# Editing a nanobody against a VRR-NUC domain-containing protein

The target was a VRR-NUC domain-containing protein from Bacteroidales.

Target sequence: MRDREHQLQVACLNWFRMQHPGKLIHAIPNGGARNIVTAAKLKAEGVVAGVPDLFIPEPSGQYHGLFVEMKVKGGRLQQTQKNMIGKLKERGYKCDVCWSLDDFMKVVNEYFNRHETID

Starting nanobody, numbered sequentially along the chain: QVQLVESGGGSVQAGGSLRLSCAASGSLSDADAVGWFRQAPGKEREGVAALLLFVDYAYYANSVKGRFTVSLDNAKNTVYLQMNSLKPEDTALYYCAAAEELDGFIFSEDEYDYWGQGTQVTVSA

All structures and effects on binding were computed and remain untested by experiment.

## 1. L102E

The predicted effect of L102E on target engagement was a reduction relative to the incumbent, the best design so far. In CDR3, leucine and glutamate alike only grazed target Val10 and Asn14. Elsewhere, binder Asp32 lost its hydrogen bond to target Gln7, while binder Lys65 gained one to target Gln19. These contacts did not clearly explain the decline.

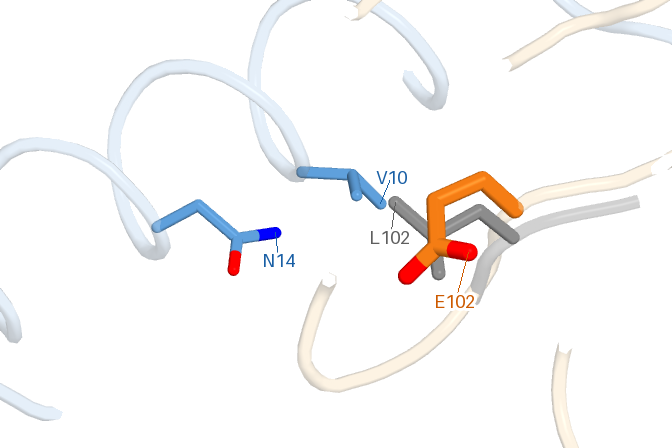
L102E beside Val10 and Asn14, with the old side chain gray, the new one orange and target residues blue. The close-ups each come from a single predicted structure, whose polar contacts are dashed; the discussion ignores those that don't recur across predictions.

## 2. L102F, G104L, F105P

Relative to the incumbent, L102F, G104L and F105P greatly weakened the predicted association. The mutant could not be placed reliably on the target. In CDR3, Gly104 had made a backbone hydrogen bond to target Asn14, and Phe105 had rested against target Arg17 and Met18. Replacing flexible glycine and introducing rigid proline may have distorted the loop.

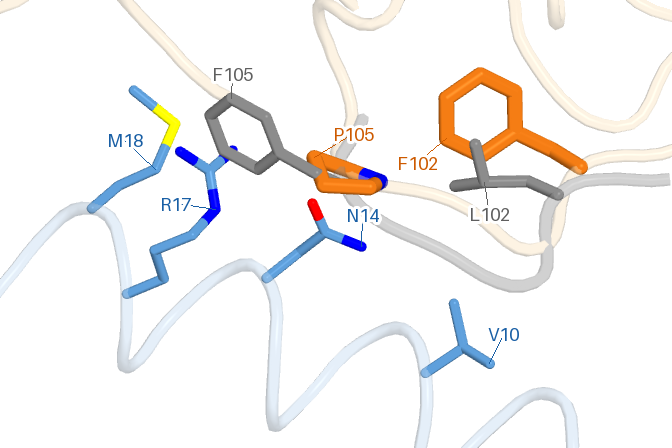
F105P and L102F with target Val10, Asn14, Arg17 and Met18.

## 3. L52M, Y59H, D103I

The modelled effect of L52M, Y59H and D103I was strongly negative, leaving the binding geometry uncertain. In CDR2, Leu52 had touched target Ala11, while Tyr59 had hydrogen-bonded to that residue's backbone and lain against target Asn14 and Trp15. Isoleucine could not reproduce the side-chain hydrogen bonding of binder Asp103, previously paired with target His6, but no single edit could be blamed.

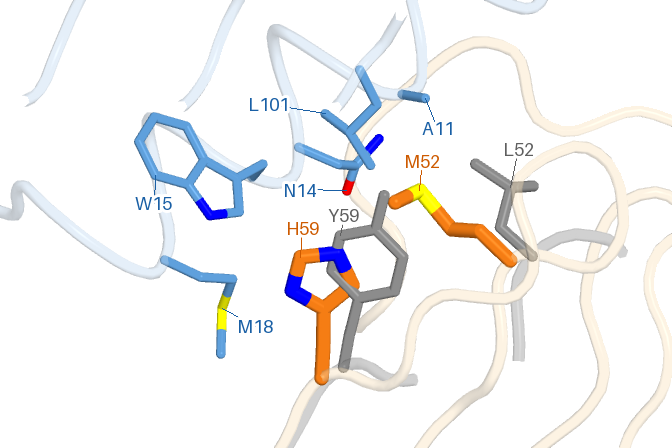
Y59H and L52M with target Ala11, Asn14, Trp15 and Met18.

## 4. D32M

Following D32M, the nanobody was predicted to bind more weakly. Asp32 in CDR1 had formed a salt bridge with target Arg2 and a hydrogen bond to target Gln7. Methionine merely leaned against Gln7, suggesting that packing was a poor substitute for the carboxylate.

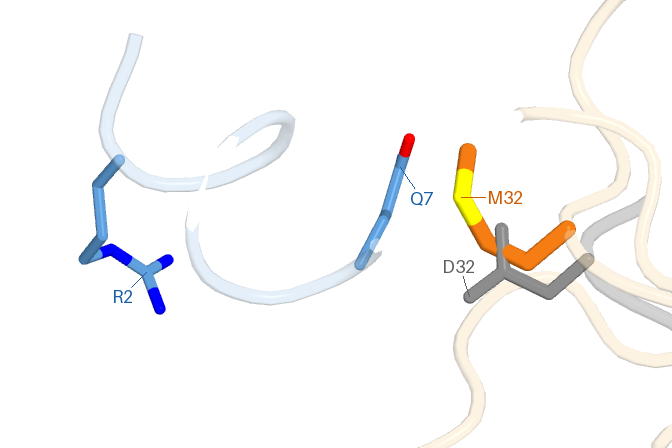
D32M with target Arg2 and Gln7.

## 5. V55F, G104Q, F105D

After V55F, G104Q and F105D, the expected affinity was much lower, and no dependable pose emerged. Val55 in CDR2 had nestled against target Ala11 and Leu101, where phenylalanine may have been too bulky. The loss of binder Gly104, or an acid replacing the ring beside target Met18, could also have contributed.

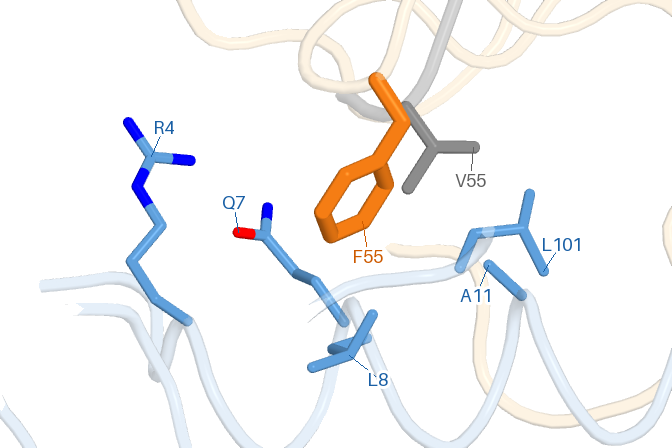
V55F with target Arg4, Gln7, Leu8, Ala11 and Leu101.

## 6. I106H

With I106H, computed target engagement fell far below the incumbent's. Ile106 in CDR3 had both packed against target Asn14 and hydrogen-bonded to it through the backbone. The mutant had no trustworthy pose. Histidine retains the same backbone groups, so the branched, nonpolar side chain probably helped seat the loop.

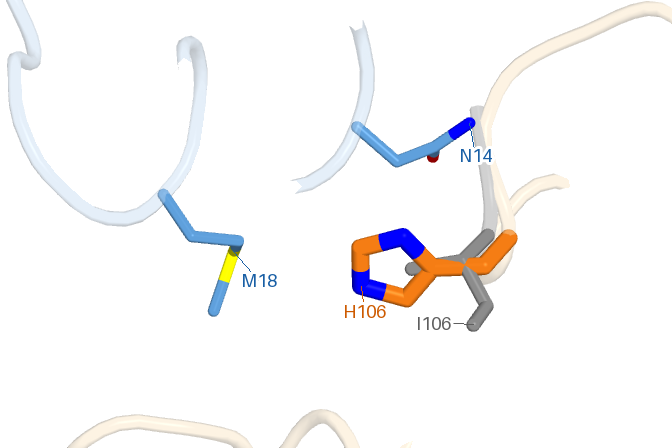
I106H with target Asn14 and Met18.

## 7. D56N

Relative to the incumbent, D56N strengthened the predicted association, and this mutant became the incumbent. Neither aspartate nor asparagine at this CDR2 position touched the target consistently, so contacts did not explain the gain. Removing the charge may have acted indirectly on the loop.

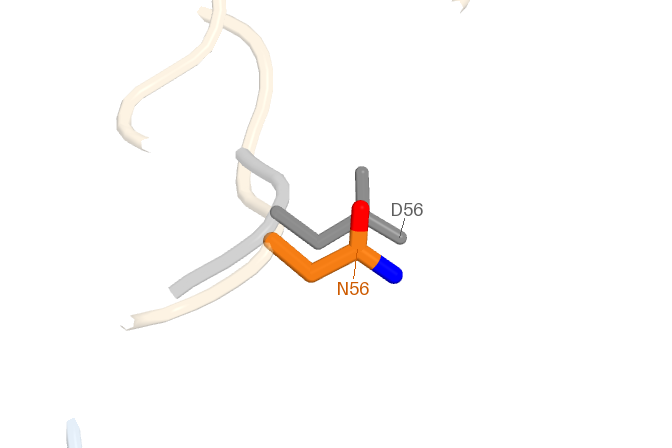
D56N, with no target residue close enough to be drawn.

## 8. F54L, L102Q, F105I

The predicted effect of F54L, L102Q and F105I on the new incumbent was strongly negative, with no reliable placement. Binder Phe54 in CDR2 had covered target Arg4, Gln7 and Leu8, and binder Phe105 had met target Met18, while binder Leu102 was peripheral. Replacing both rings with smaller side chains plausibly removed too much packing surface.

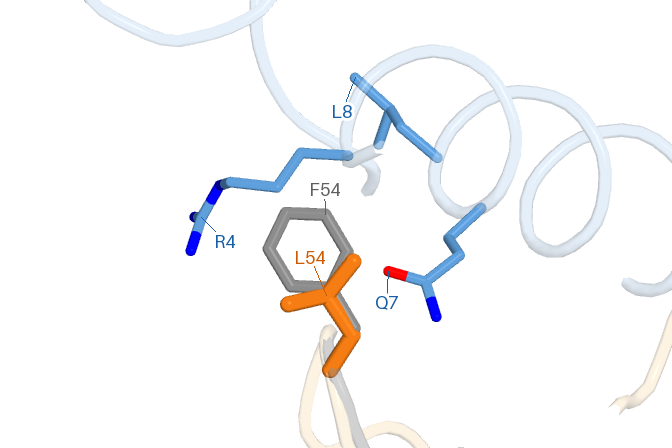
F54L with target Arg4, Gln7 and Leu8.

## 9. F54Y, Y57I, L102F

Following F54Y, Y57I and L102F, modelled binding was far weaker and the pose unresolved. Tyr57 in CDR2 had lain against target Trp15, Leu101 and Met105, a hydrophobic patch that isoleucine might not span. The added hydroxyl at binder position 54 and the ring at 102 remained alternative explanations.

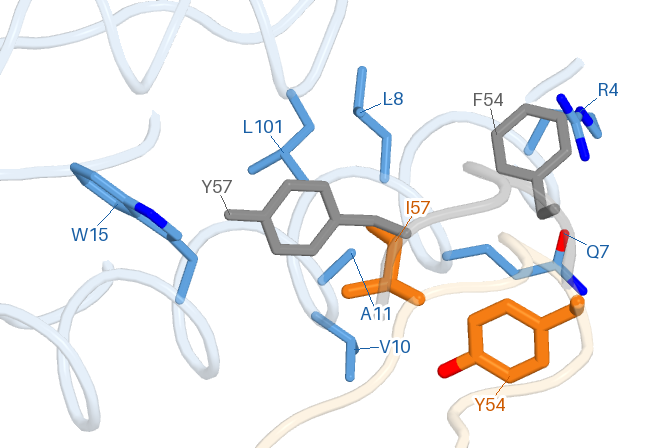
F54Y and Y57I with target Arg4, Gln7, Leu8, Trp15 and Leu101.

## 10. F54R, Y59F, L102V

After F54R, Y59F and L102V, the predicted affinity was much lower. Binder Arg54 kept target Gln7 but lost Arg4 and Leu8, and binder Val55 lost target Leu101. Binder Phe59 preserved the ring packing but lacked the hydroxyl to bond with the backbone of target Ala11. Binder Val102 only brushed the surface. Losses in CDR2 were the likeliest cause, though none was isolated.

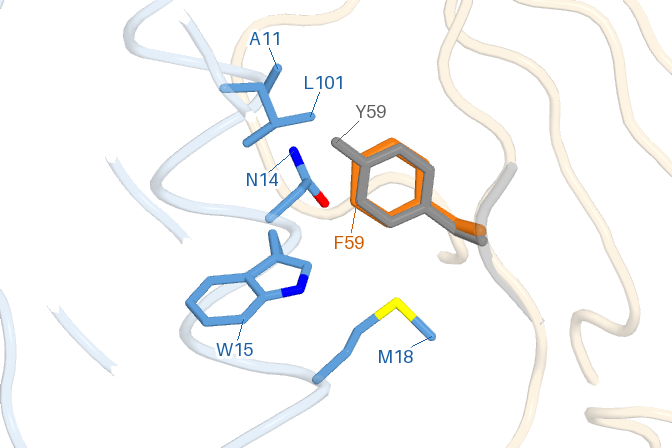
Y59F with target Ala11, Asn14, Trp15 and Met18.

## 11. D32P, F54M, Y59N

With D32P, F54M and Y59N, expected engagement dropped sharply, and the model gave no convincing complex. The edits removed the acid facing target Arg2, the ring over target Arg4, Gln7 and Leu8, and the tyrosine reaching target Ala11. Their separate costs could not be distinguished.

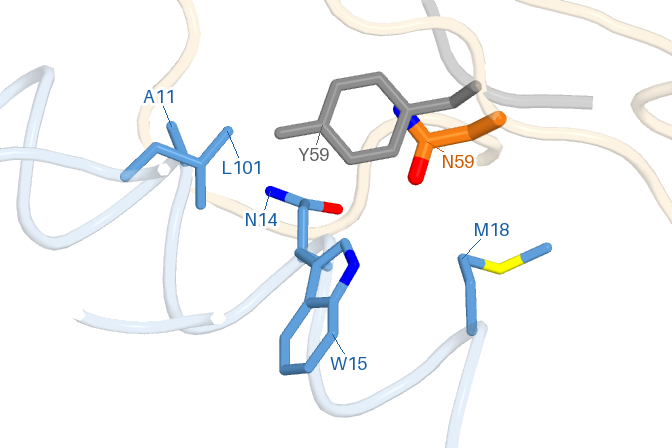
Y59N with target Ala11, Asn14, Trp15 and Met18.

## 12. F54L

Relative to the incumbent, F54L alone weakened the predicted association. Leucine still reached target Gln7 but no longer Arg4 or Leu8, suggesting that the broad ring bridged this stretch of helix better. The decline was milder than in mutant 8, implying that the accompanying edits there had added to the cost.

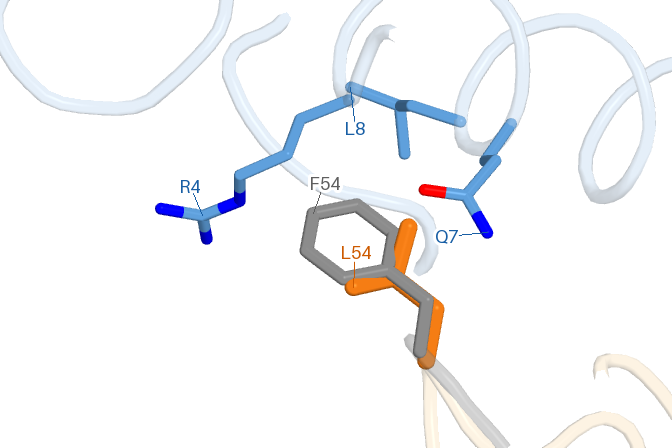
F54L with target Arg4, Gln7 and Leu8.

## 13. E101R

The computed effect of E101R was roughly neutral, and the incumbent stayed. Glu101 in CDR3 had packed against target Arg2 and formed a salt bridge with it. Arginine put a like charge nearby, and binder Asp103 also lost its bridge to Arg2. The contacts did not explain this tolerance, although exposed salt bridges often contribute little.

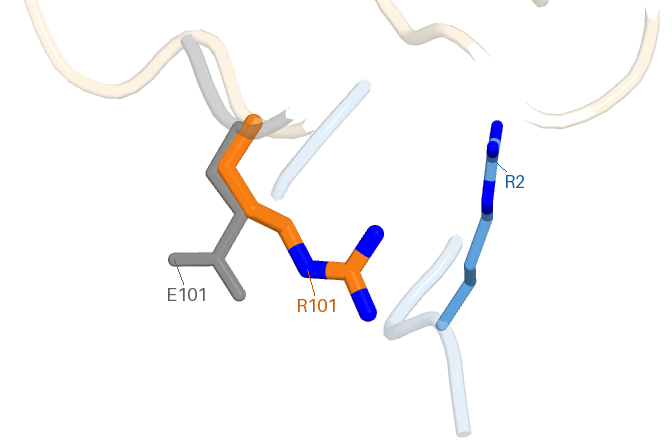
E101R with target Arg2.

## 14. D32E, L52M, E101R

Following D32E, L52M and E101R, the nanobody was predicted to bind more strongly, and all these edits entered the incumbent. Binder Glu32 kept the salt bridge to target Arg2 and now packed against Gln7 instead of hydrogen-bonding to it. Binder Met52 reached target Val10 as well as Ala11, and binder Arg101 lay against target Arg2 despite their like charges. Contact with target Leu8 passed from binder Phe54 to Val55.

Since E101R alone had changed little, the longer side chains at 32 and 52 were plausible contributors, but neither was tested alone.

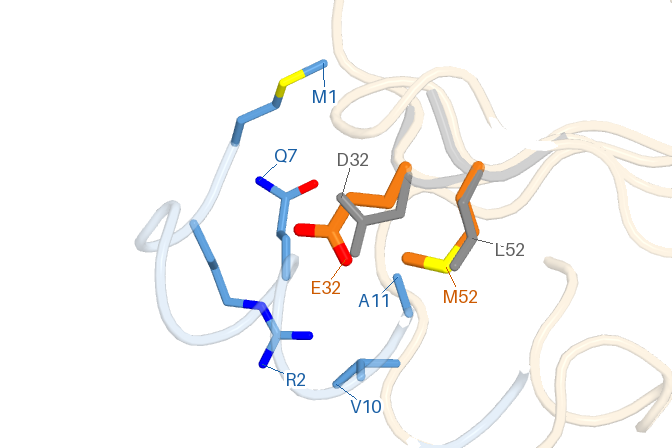
D32E and L52M with target Met1, Arg2, Gln7, Val10 and Ala11.

## 15. Y57M

After Y57M, the expected affinity was lower. Methionine retained target Leu101 but lost Trp15 and Met105. A flexible chain apparently covered this hydrophobic patch less well than a flat ring.

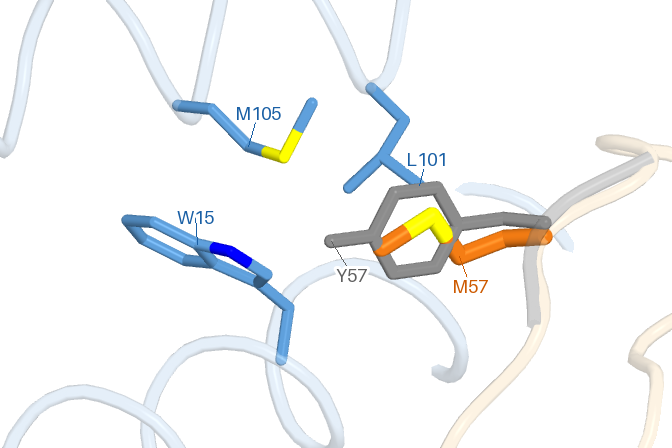
Y57M with target Trp15, Leu101 and Met105.

## 16. R101K

With R101K, predicted engagement was comparable to the incumbent's, and the edit was not kept. Lysine still lay against target Arg2, without the close approach of like charges. Together with mutant 13, this suggested that charge mattered little at this binder position.

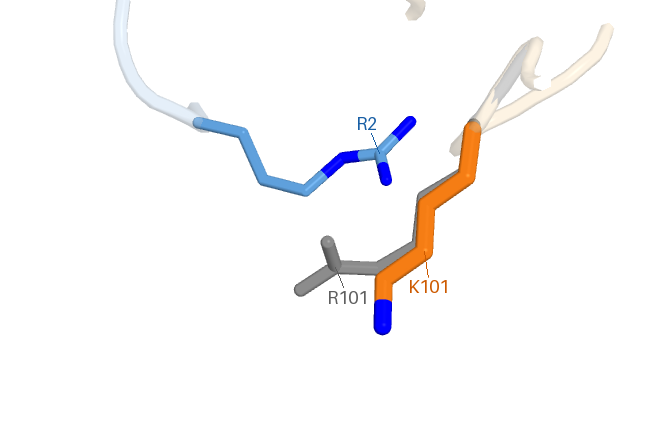
R101K with target Arg2.

## 17. Y57F

Relative to the incumbent, Y57F left the modelled association about the same and was not adopted. Phenylalanine preserved the packing against target Trp15, Leu101 and Met105. Set beside Y57M, this suggested that the ring mattered and the hydroxyl was dispensable.

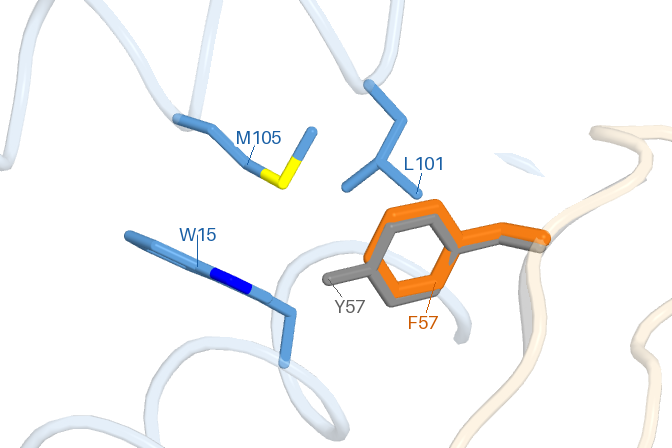
Y57F with target Trp15, Leu101 and Met105.

## What the predictions favored

The best design was mutant 14, carrying D32E, L52M, D56N and E101R. It was predicted to bind far better than the starting nanobody, with moderate confidence in the interface.

Final sequence: QVQLVESGGGSVQAGGSLRLSCAASGSLSDAEAVGWFRQAPGKEREGVAALMLFVNYAYYANSVKGRFTVSLDNAKNTVYLQMNSLKPEDTALYYCAAAERLDGFIFSEDEYDYWGQGTQVTVSA

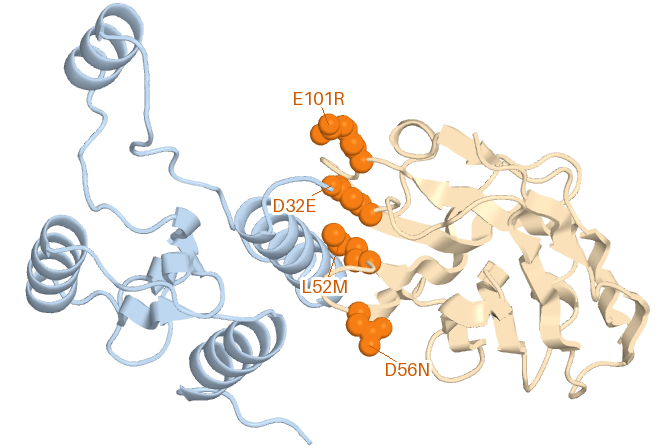
The final complex, with the target pale blue, the binder pale orange and side chains that differ from the start as orange spheres.

The predictions favored an acid at binder position 32 facing target Arg2, phenylalanine at 54 over target Arg4 and Gln7, and an aromatic ring at 57 against target Trp15, Leu101 and Met105. They also favored Ile106 beside target Asn14, and asparagine over aspartate at 56. Binder position 101 tolerated either charge.

Less certain, because they changed only in combinations, were binder Met52 and Val55 around target Ala11, Tyr59 bonding to that residue's backbone, Asp103 engaging target Arg2 and His6, Gly104 at target Asn14, and Phe105 on target Met18. Binder Phe107 also touched Met18 but was never varied.

The predictions argued against removing the acid at binder position 32, replacing the rings at 54 or 57 with nonaromatic side chains, or placing glutamate at 102 or histidine at 106.